Researcher: The target is a DUF3052 family protein from Chloroflexota: MDNPLAKKLLIRSGSRLLVRNAPPGYLEKLEPLPDGVQLLTTVEGTFDVVLLFVHNKAEVDALALESTLAARRGGVVWLIYPKKSQNAQTDINRDTGWEVLWDAGWVGIAIVAIDDAWAALRFRPASDVKRSPNSTLR

The starting nanobody, numbered sequentially rather than by an antibody scheme, is: QVQLQESGGGLVQPGGSLRLSCAASGSISWNFQIGWYRQAPGKQREPVAISIGFSYLEYAEPVKGRFTISRDNAQNKVYLQMNSLKPEDTAVYYCWLRDLLSGRESWGQGTQVTVSS

Predicted complex (target, then binder):
Amino acid sequence: MDNPLAKKLLIRSGSRLLVRNAPPGYLEKLEPLPDGVQLLTTVEGTFDVVLLFVHNKAEVDALALESTLAARRGGVVWLIYPKKSQNAQTDINRDTGWEVLWDAGWVGIAIVAIDDAWAALRFRPASDVKRSPNSTLR
Amino acid sequence: QVQLQESGGGLVQPGGSLRLSCAASGSISWNFQIGWYRQAPGKQREPVAISIGFSYLEYAEPVKGRFTISRDNAQNKVYLQMNSLKPEDTAVYYCWLRDLLSGRESWGQGTQVTVSS
Repeated sequence: MDNPLAKKLLIRSGSRLLVRNAPPGYLEKLEPLPDGVQLLTTVEGTFDVVLLFVHNKAEVDALALESTLAARRGGVVWLIYPKKSQNAQTDINRDTGWEVLWDAGWVGIAIVAIDDAWAALRFRPASDVKRSPNSTLR
Repeated sequence: QVQLQESGGGLVQPGGSLRLSCAASGSISWNFQIGWYRQAPGKQREPVAISIGFSYLEYAEPVKGRFTISRDNAQNKVYLQMNSLKPEDTAVYYCWLRDLLSGRESWGQGTQVTVSS
């Protein structure tokens, strides 16, 4: 029986999964993973799914770009940050602190609650974002 | 709940210019997609310009090279610079915003642009 969180984070069977900067003990909370998932905590080659935990903007600035570039073309990238209830001192939220990614051409396209403490924000290249439904632009 | 209000429309001669502005009632970020649509009498509303993220811009073919979409997130404003206007550009122009994280869209009430000699 796979952990429901794996479906929420789009972690499929056989995926290469990168988890960076996770809080102590959090890797256990991801189990059980789908069959054949290879979980790494360092960037080695490319990954189908990337989870990067960040507590504040300094960590976004230091870690986010390398982590997003570790995802394969079309891969899934999650930036996981504390909810205000978890860290009232944080200087990031859903709309603030992502300048390093925005400047590199990435935008947030989905947000999910992982648990009471953490939210996950999915980033994709802006060129891959679905346009307005009735748009005739190319 | 972002509310949008356009301004800057009016009557202009062919070849003239107008700058449309759109004020958003709340904070916008680069996780918001922005756009301008227009609707001429008797026609369906159509996209004119869409901006996604910092540098991704798309324009309808009839306006390429003449119209420029831009934004000022600090002032919660979206703009459409319209140059070399033609009678075919006559329409009500609508500001549009999509919160990419929720998929929620907002529309302005529209501003009339009339290009006539």

Modeller: All structures and outcomes here are computed predictions, not measurements.

Researcher: What does L101→M do in the binder's CDR3?

Modeller: L101 rests against the target's R94, G108, I109, A110 and L121. With methionine, predicted affinity is essentially unchanged, so the starting design remains the current lead. M101 keeps those neighbours and also reaches target I111. A flexible, nonpolar side chain of similar volume probably fills the space about as well as leucine.

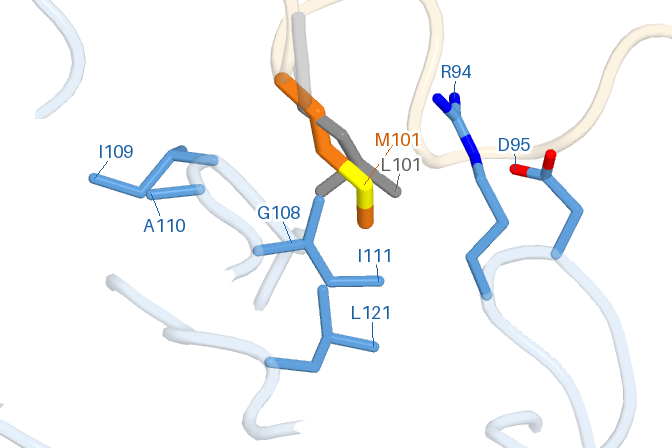
L101→M beside target R94, I109, I111 and L121, with the old side chain gray, the new one orange and target residues blue. Only one of the repeated predictions is pictured each time, with dashes for its possible hydrogen bonds; the text counts only contacts that most of the models share.

Researcher: And N31→D, in CDR1?

Modeller: N31 hydrogen-bonds to target W102 and to the backbone of target R94 and G108, while lying against W102 and G108. Predicted affinity falls sharply, and the variant has no reliable binding pose. Aspartate has nearly the same shape, but it replaces a hydrogen-bond donor with a negative charge, which is likely costly so close to the target's backbone.

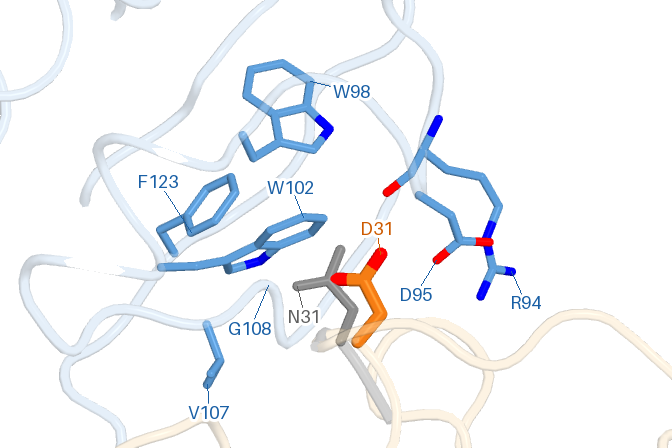
N31→D overlaid on the earlier pose, with target R94, W102 and G108.

Researcher: How does Y56→L fare in CDR2?

Modeller: Y56 lies against target S127 and hydrogen-bonds to target R131. The mutation is expected to enhance affinity, and this variant becomes the current lead. L56 only grazes the target's A126, S127 and R131, while binder I52 gains contact with R131. Removing the bulky ring may let that arginine settle against the binder, though the contacts alone don't clearly explain the gain.

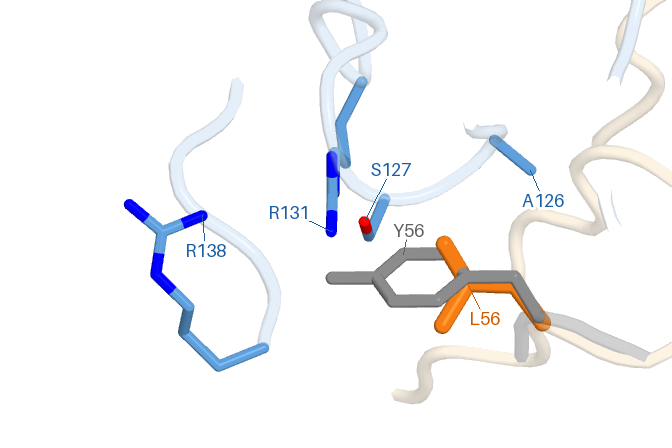
Y56→L with target A126, S127, R131 and R138.

Researcher: With L56 in place, what about L101→K?

Modeller: In the current lead, L101 contacts target R94, L121 and the stretch from G108 to I111. The lysine variant is predicted to bind far more weakly and cannot be placed with confidence. The likely problem is a positive charge pushed into a largely nonpolar patch, next to the already positive R94.

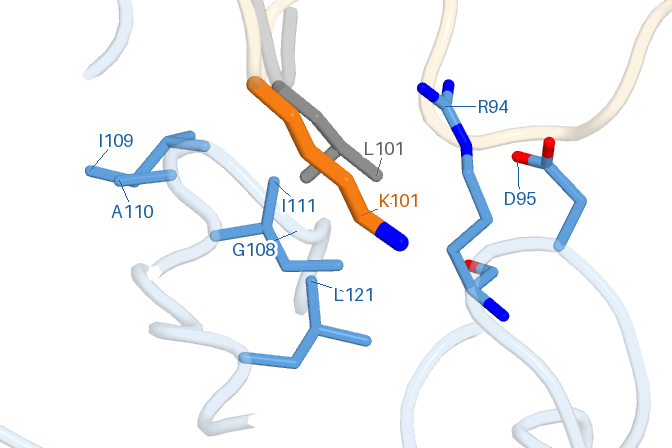
L101→K overlaid on the earlier pose, with target R94, I109, I111 and L121.

Researcher: What happens with I52→P/L100→I?

Modeller: I52, in CDR2, touches target A126, V129 and R131, and L100, in CDR3, touches target V107. Together the mutations are expected to reduce affinity greatly, and no dependable pose emerges. Proline might distort the CDR2 backbone, or isoleucine's branching might fit poorly against V107, but this variant can't separate the two.

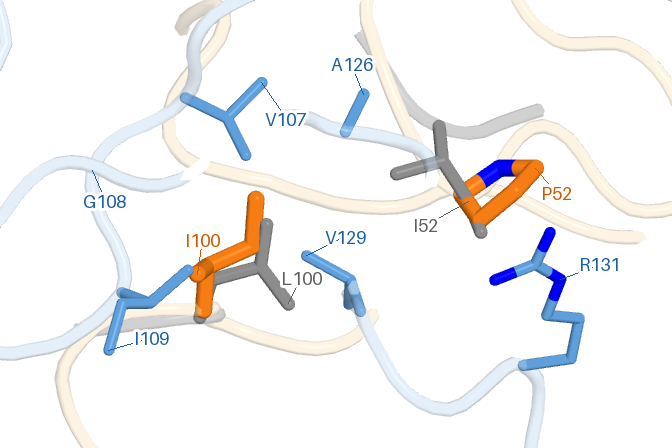
I52→P/L100→I overlaid on the earlier pose, with target V107, A126, V129 and R131.

Researcher: And an aromatic side chain in CDR3, L101→W?

Modeller: This replaces the leucine lying among target R94, G108 to I111 and L121. The variant is far inferior by the score, and its placement is uncertain. Tryptophan is hydrophobic, but its broad, rigid rings are probably too large for a site that accepts leucine and methionine.

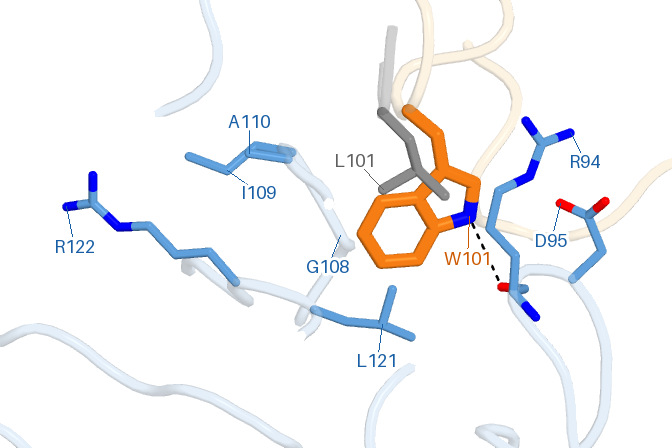
L101→W with target R94, I109, A110 and L121.

Researcher: What does E105→D do, further along CDR3?

Modeller: E105 leans on target P133. Predicted affinity holds about level, and the current lead keeps glutamate. The shorter aspartate hardly reaches P133. Elsewhere, binder L56 gains contact with target S127, and binder R98 loses its hydrogen bond to the backbone of target K130. These shifts may cancel out, or each may matter little.

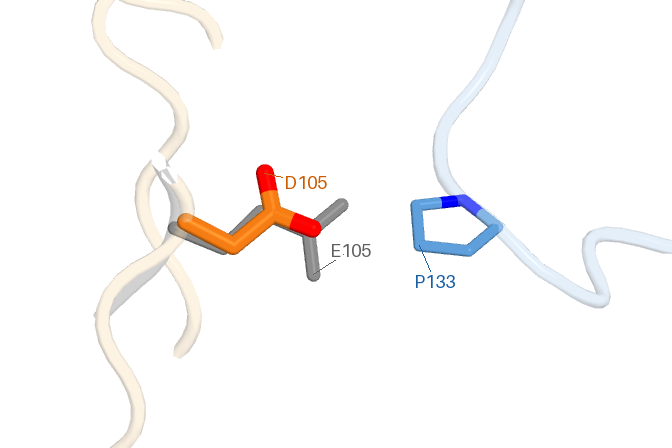
E105→D beside target P133.

Researcher: How about G53→D in CDR2?

Modeller: G53 makes only glancing contact with target V107 and A126. Predicted affinity falls steeply, leaving no trustworthy pose to inspect. There may be no room for a side chain, particularly a charged one beside these nonpolar residues, or the loop may need backbone angles that favor glycine. A residue can matter even when it touches very little.

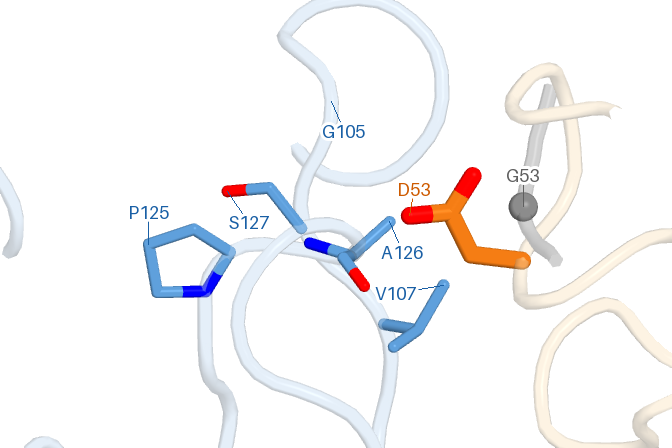
G53→D overlaid on the earlier pose, with target V107, P125 and A126.

Researcher: What comes of N31→T/Q33→Y, both in CDR1?

Modeller: N31 makes the hydrogen bonds to target R94, G108 and W102, while Q33 skims target V129 through S132. This variant is predicted to bind much more weakly, with no well-defined arrangement on the target. Threonine probably cannot reproduce the amide's bonds, and tyrosine may crowd the target loop. The earlier N31→D result makes position 31 a suspect, but either mutation could be responsible.

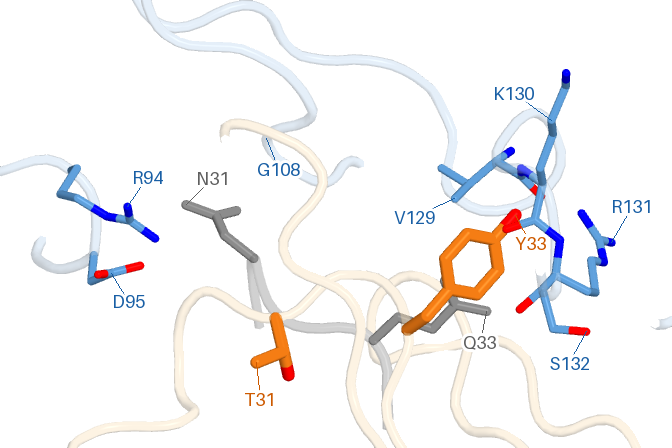
N31→T/Q33→Y overlaid on the earlier pose, with target R94, G108 and V129 through S132.

Researcher: And W30→P/E58→N?

Modeller: W30, in CDR1, rests on target W102. E58, in CDR2, forms a salt bridge with target R131 and also touches target L137 and R138. The pair is expected to reduce affinity. P30 still meets W102, but N58 has no lasting target contact. Binder Y37 and W96 lose their contacts with target S132, while binder L56 gains one with target S127. The missing salt bridge is a plausible cause, although proline may also contribute.

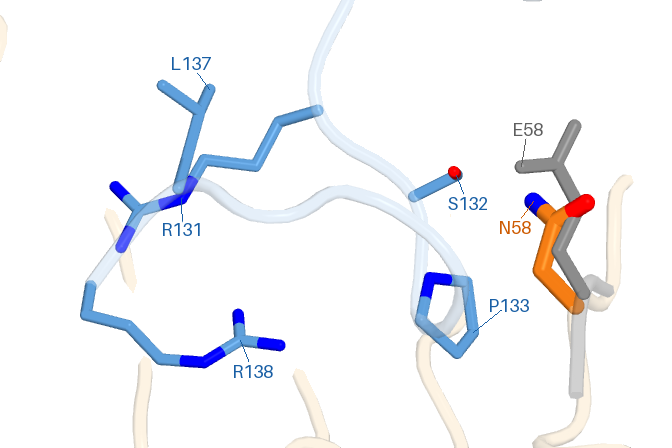
E58→N with target R131, S132, L137 and R138.

Researcher: What is the effect of S29→F in CDR1?

Modeller: S29 hydrogen-bonds to target D95 and sits against both D95 and target W102. The variant is inferior by the score. F29 touches D95 without the hydrogen bond, and binder N31 no longer fits closely against target W102 and G108, although binder L100 gains contact with target V129. The large ring seems both to remove a polar interaction and to disturb its neighbourhood.

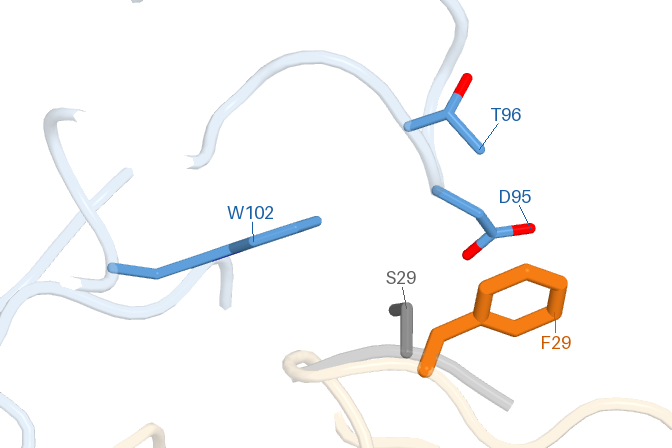
S29→F with target D95, T96 and W102.

Researcher: How does L100→K compare with the current lead?

Modeller: L100 covers V107 on a target strand. Lysine is expected to reduce affinity substantially, and the prediction doesn't settle on a pose. Valine offers a charged group nothing in return for the water it must shed, so this contact probably needs a nonpolar partner.

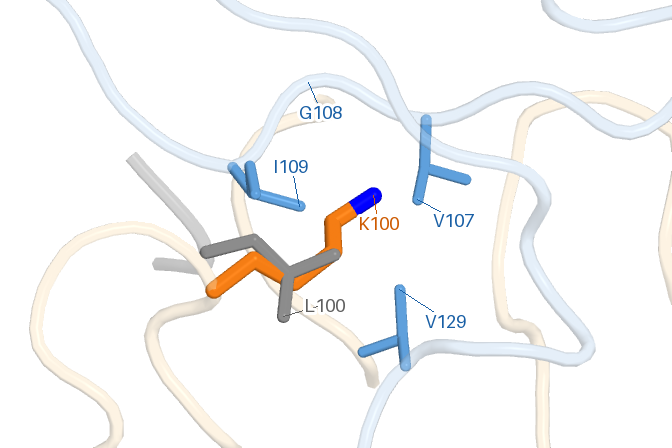
L100→K with target V107, G108, I109 and V129.

Researcher: What about the charge reversal E58→R?

Modeller: E58 pairs with target R131 and lies against target L137 and R138. Predicted affinity falls. R58 still contacts L137 and R138, and even hydrogen-bonds to the R138 backbone, but it puts a positive charge near R131. Turning attraction into repulsion likely outweighs the added bond.

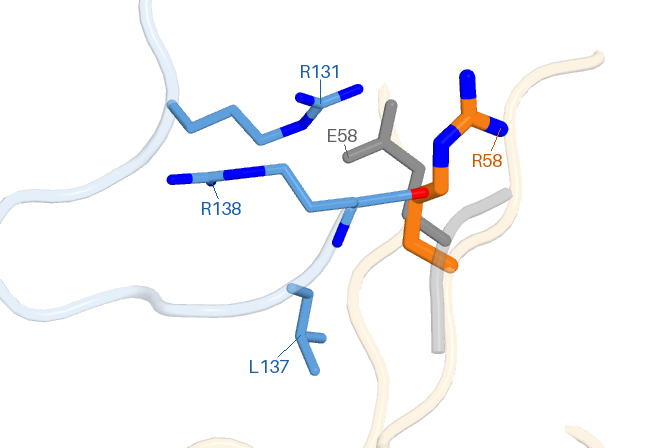
E58→R with target R131, L137 and R138.

Researcher: And L101→I?

Modeller: L101 sits in the patch formed by target R94, G108 to I111 and L121. Predicted affinity rises, so I101 joins L56 in the current lead. Isoleucine touches the same residues, which leaves the gain unexplained by contacts alone. It keeps leucine's volume and nonpolar character, and branching closer to the backbone may suit the strand's surface better.

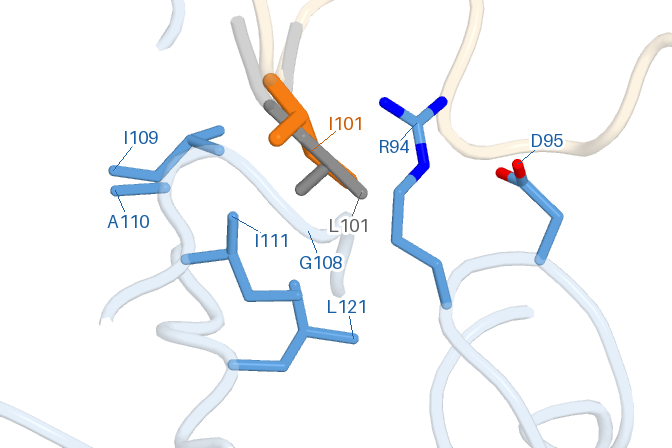
L101→I with target R94, G108 through I111 and L121.

Researcher: Next door, what does L100→A do?

Modeller: L100 now contacts both V107 and I109 of the target. The alanine variant is predicted to bind more weakly. A100 merely brushes target G108 and I109. Binder Q33 gains a hydrogen bond to the backbone of target K130, while binder I52 loses contact with target V129. A methyl group probably covers too little of the nonpolar strand, though it is less disruptive than lysine.

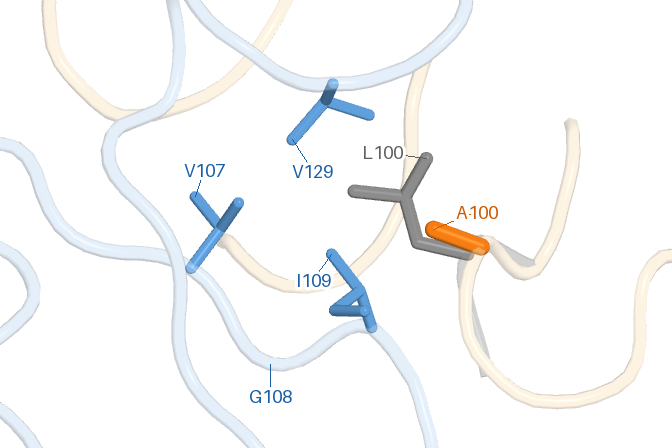
L100→A with target V107, G108, I109 and V129.

Researcher: How does I52→T/E58→D turn out?

Modeller: I52 touches target A126, V129 and R131, while E58 has its salt bridge to R131 and contacts with target L137 and R138. The variant is superior by the score and becomes the current lead. T52 retains V129 and R131, and D58 keeps the salt bridge while giving up L137 and R138. Binder Q33 gains a hydrogen bond to the target's K130 backbone, and binder L56 now presses against R131, but binder Y37 and W96 lose target S132. The smaller side chains may let the target loop sit more favorably, though neither mutation can be credited alone.

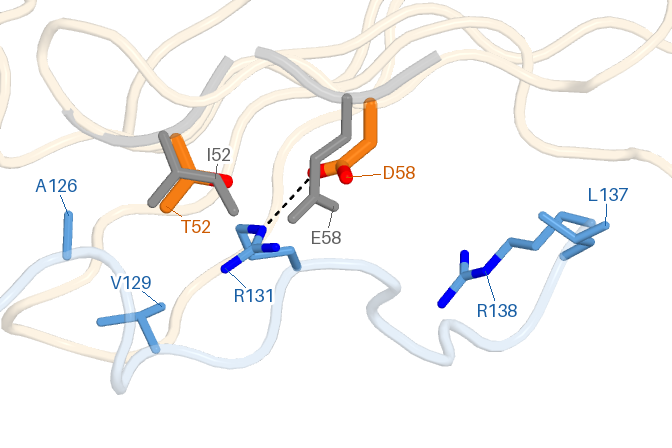
I52→T/E58→D with target A126, V129, R131, L137 and R138.

Researcher: What about E105→Y?

Modeller: In the current lead, E105 has no persistent contact with the target. Predicted affinity stays about the same, so the mutation is not carried forward. Y105 reaches target T136 without evident benefit. Together with the neutral aspartate result, this suggests a tolerant position at the edge of the interface.

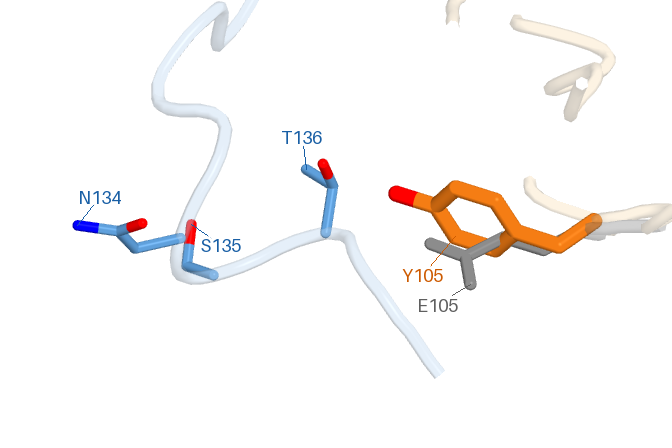
E105→Y with target N134, S135 and T136.

Researcher: Which design is best overall?

Modeller: The one carrying I52→T/Y56→L/E58→D/L101→I. It is predicted to bind far more tightly than the starting nanobody, and its interface is modelled with confidence. Its sequence is: QVQLQESGGGLVQPGGSLRLSCAASGSISWNFQIGWYRQAPGKQREPVAISTGFSLLDYAEPVKGRFTISRDNAQNKVYLQMNSLKPEDTAVYYCWLRDLISGRESWGQGTQVTVSS

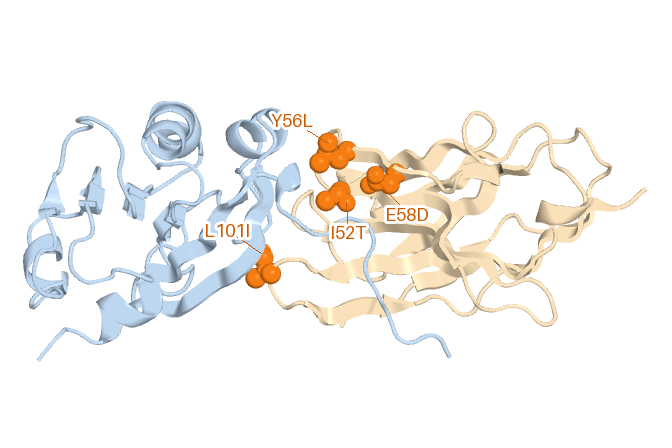
The final complex, with the target pale blue, the binder pale orange and the side chains that differ from the start as orange spheres.

Researcher: So what does this target want from a binder?

Modeller: On the target's strands, the predictions favor medium-sized aliphatic side chains from CDR3: leucine at 100 against target V107, and isoleucine at 101 against target G108 to I111 and L121. Beside them, binder D99 forms a salt bridge with target R94, though no variant tests it.

In CDR1, they favor small polar residues with well-placed hydrogen bonds: S29 for target D95, and N31 for target W102 and the backbone of target R94 and G108. In CDR2, they favor glycine at 53, leucine over tyrosine at 56, and an acidic residue at 58 facing target R131, with T52 and D58 the best pairing tried.

They argue against lysine at binder positions 100 or 101, alanine at 100, large rings at 29 or 101, aspartate at 31 or 53, and a positive charge at 58. Extra contacts, such as those from M101 or Y105, don't by themselves raise predicted affinity; matching size, charge and hydrogen bonding appears to matter more.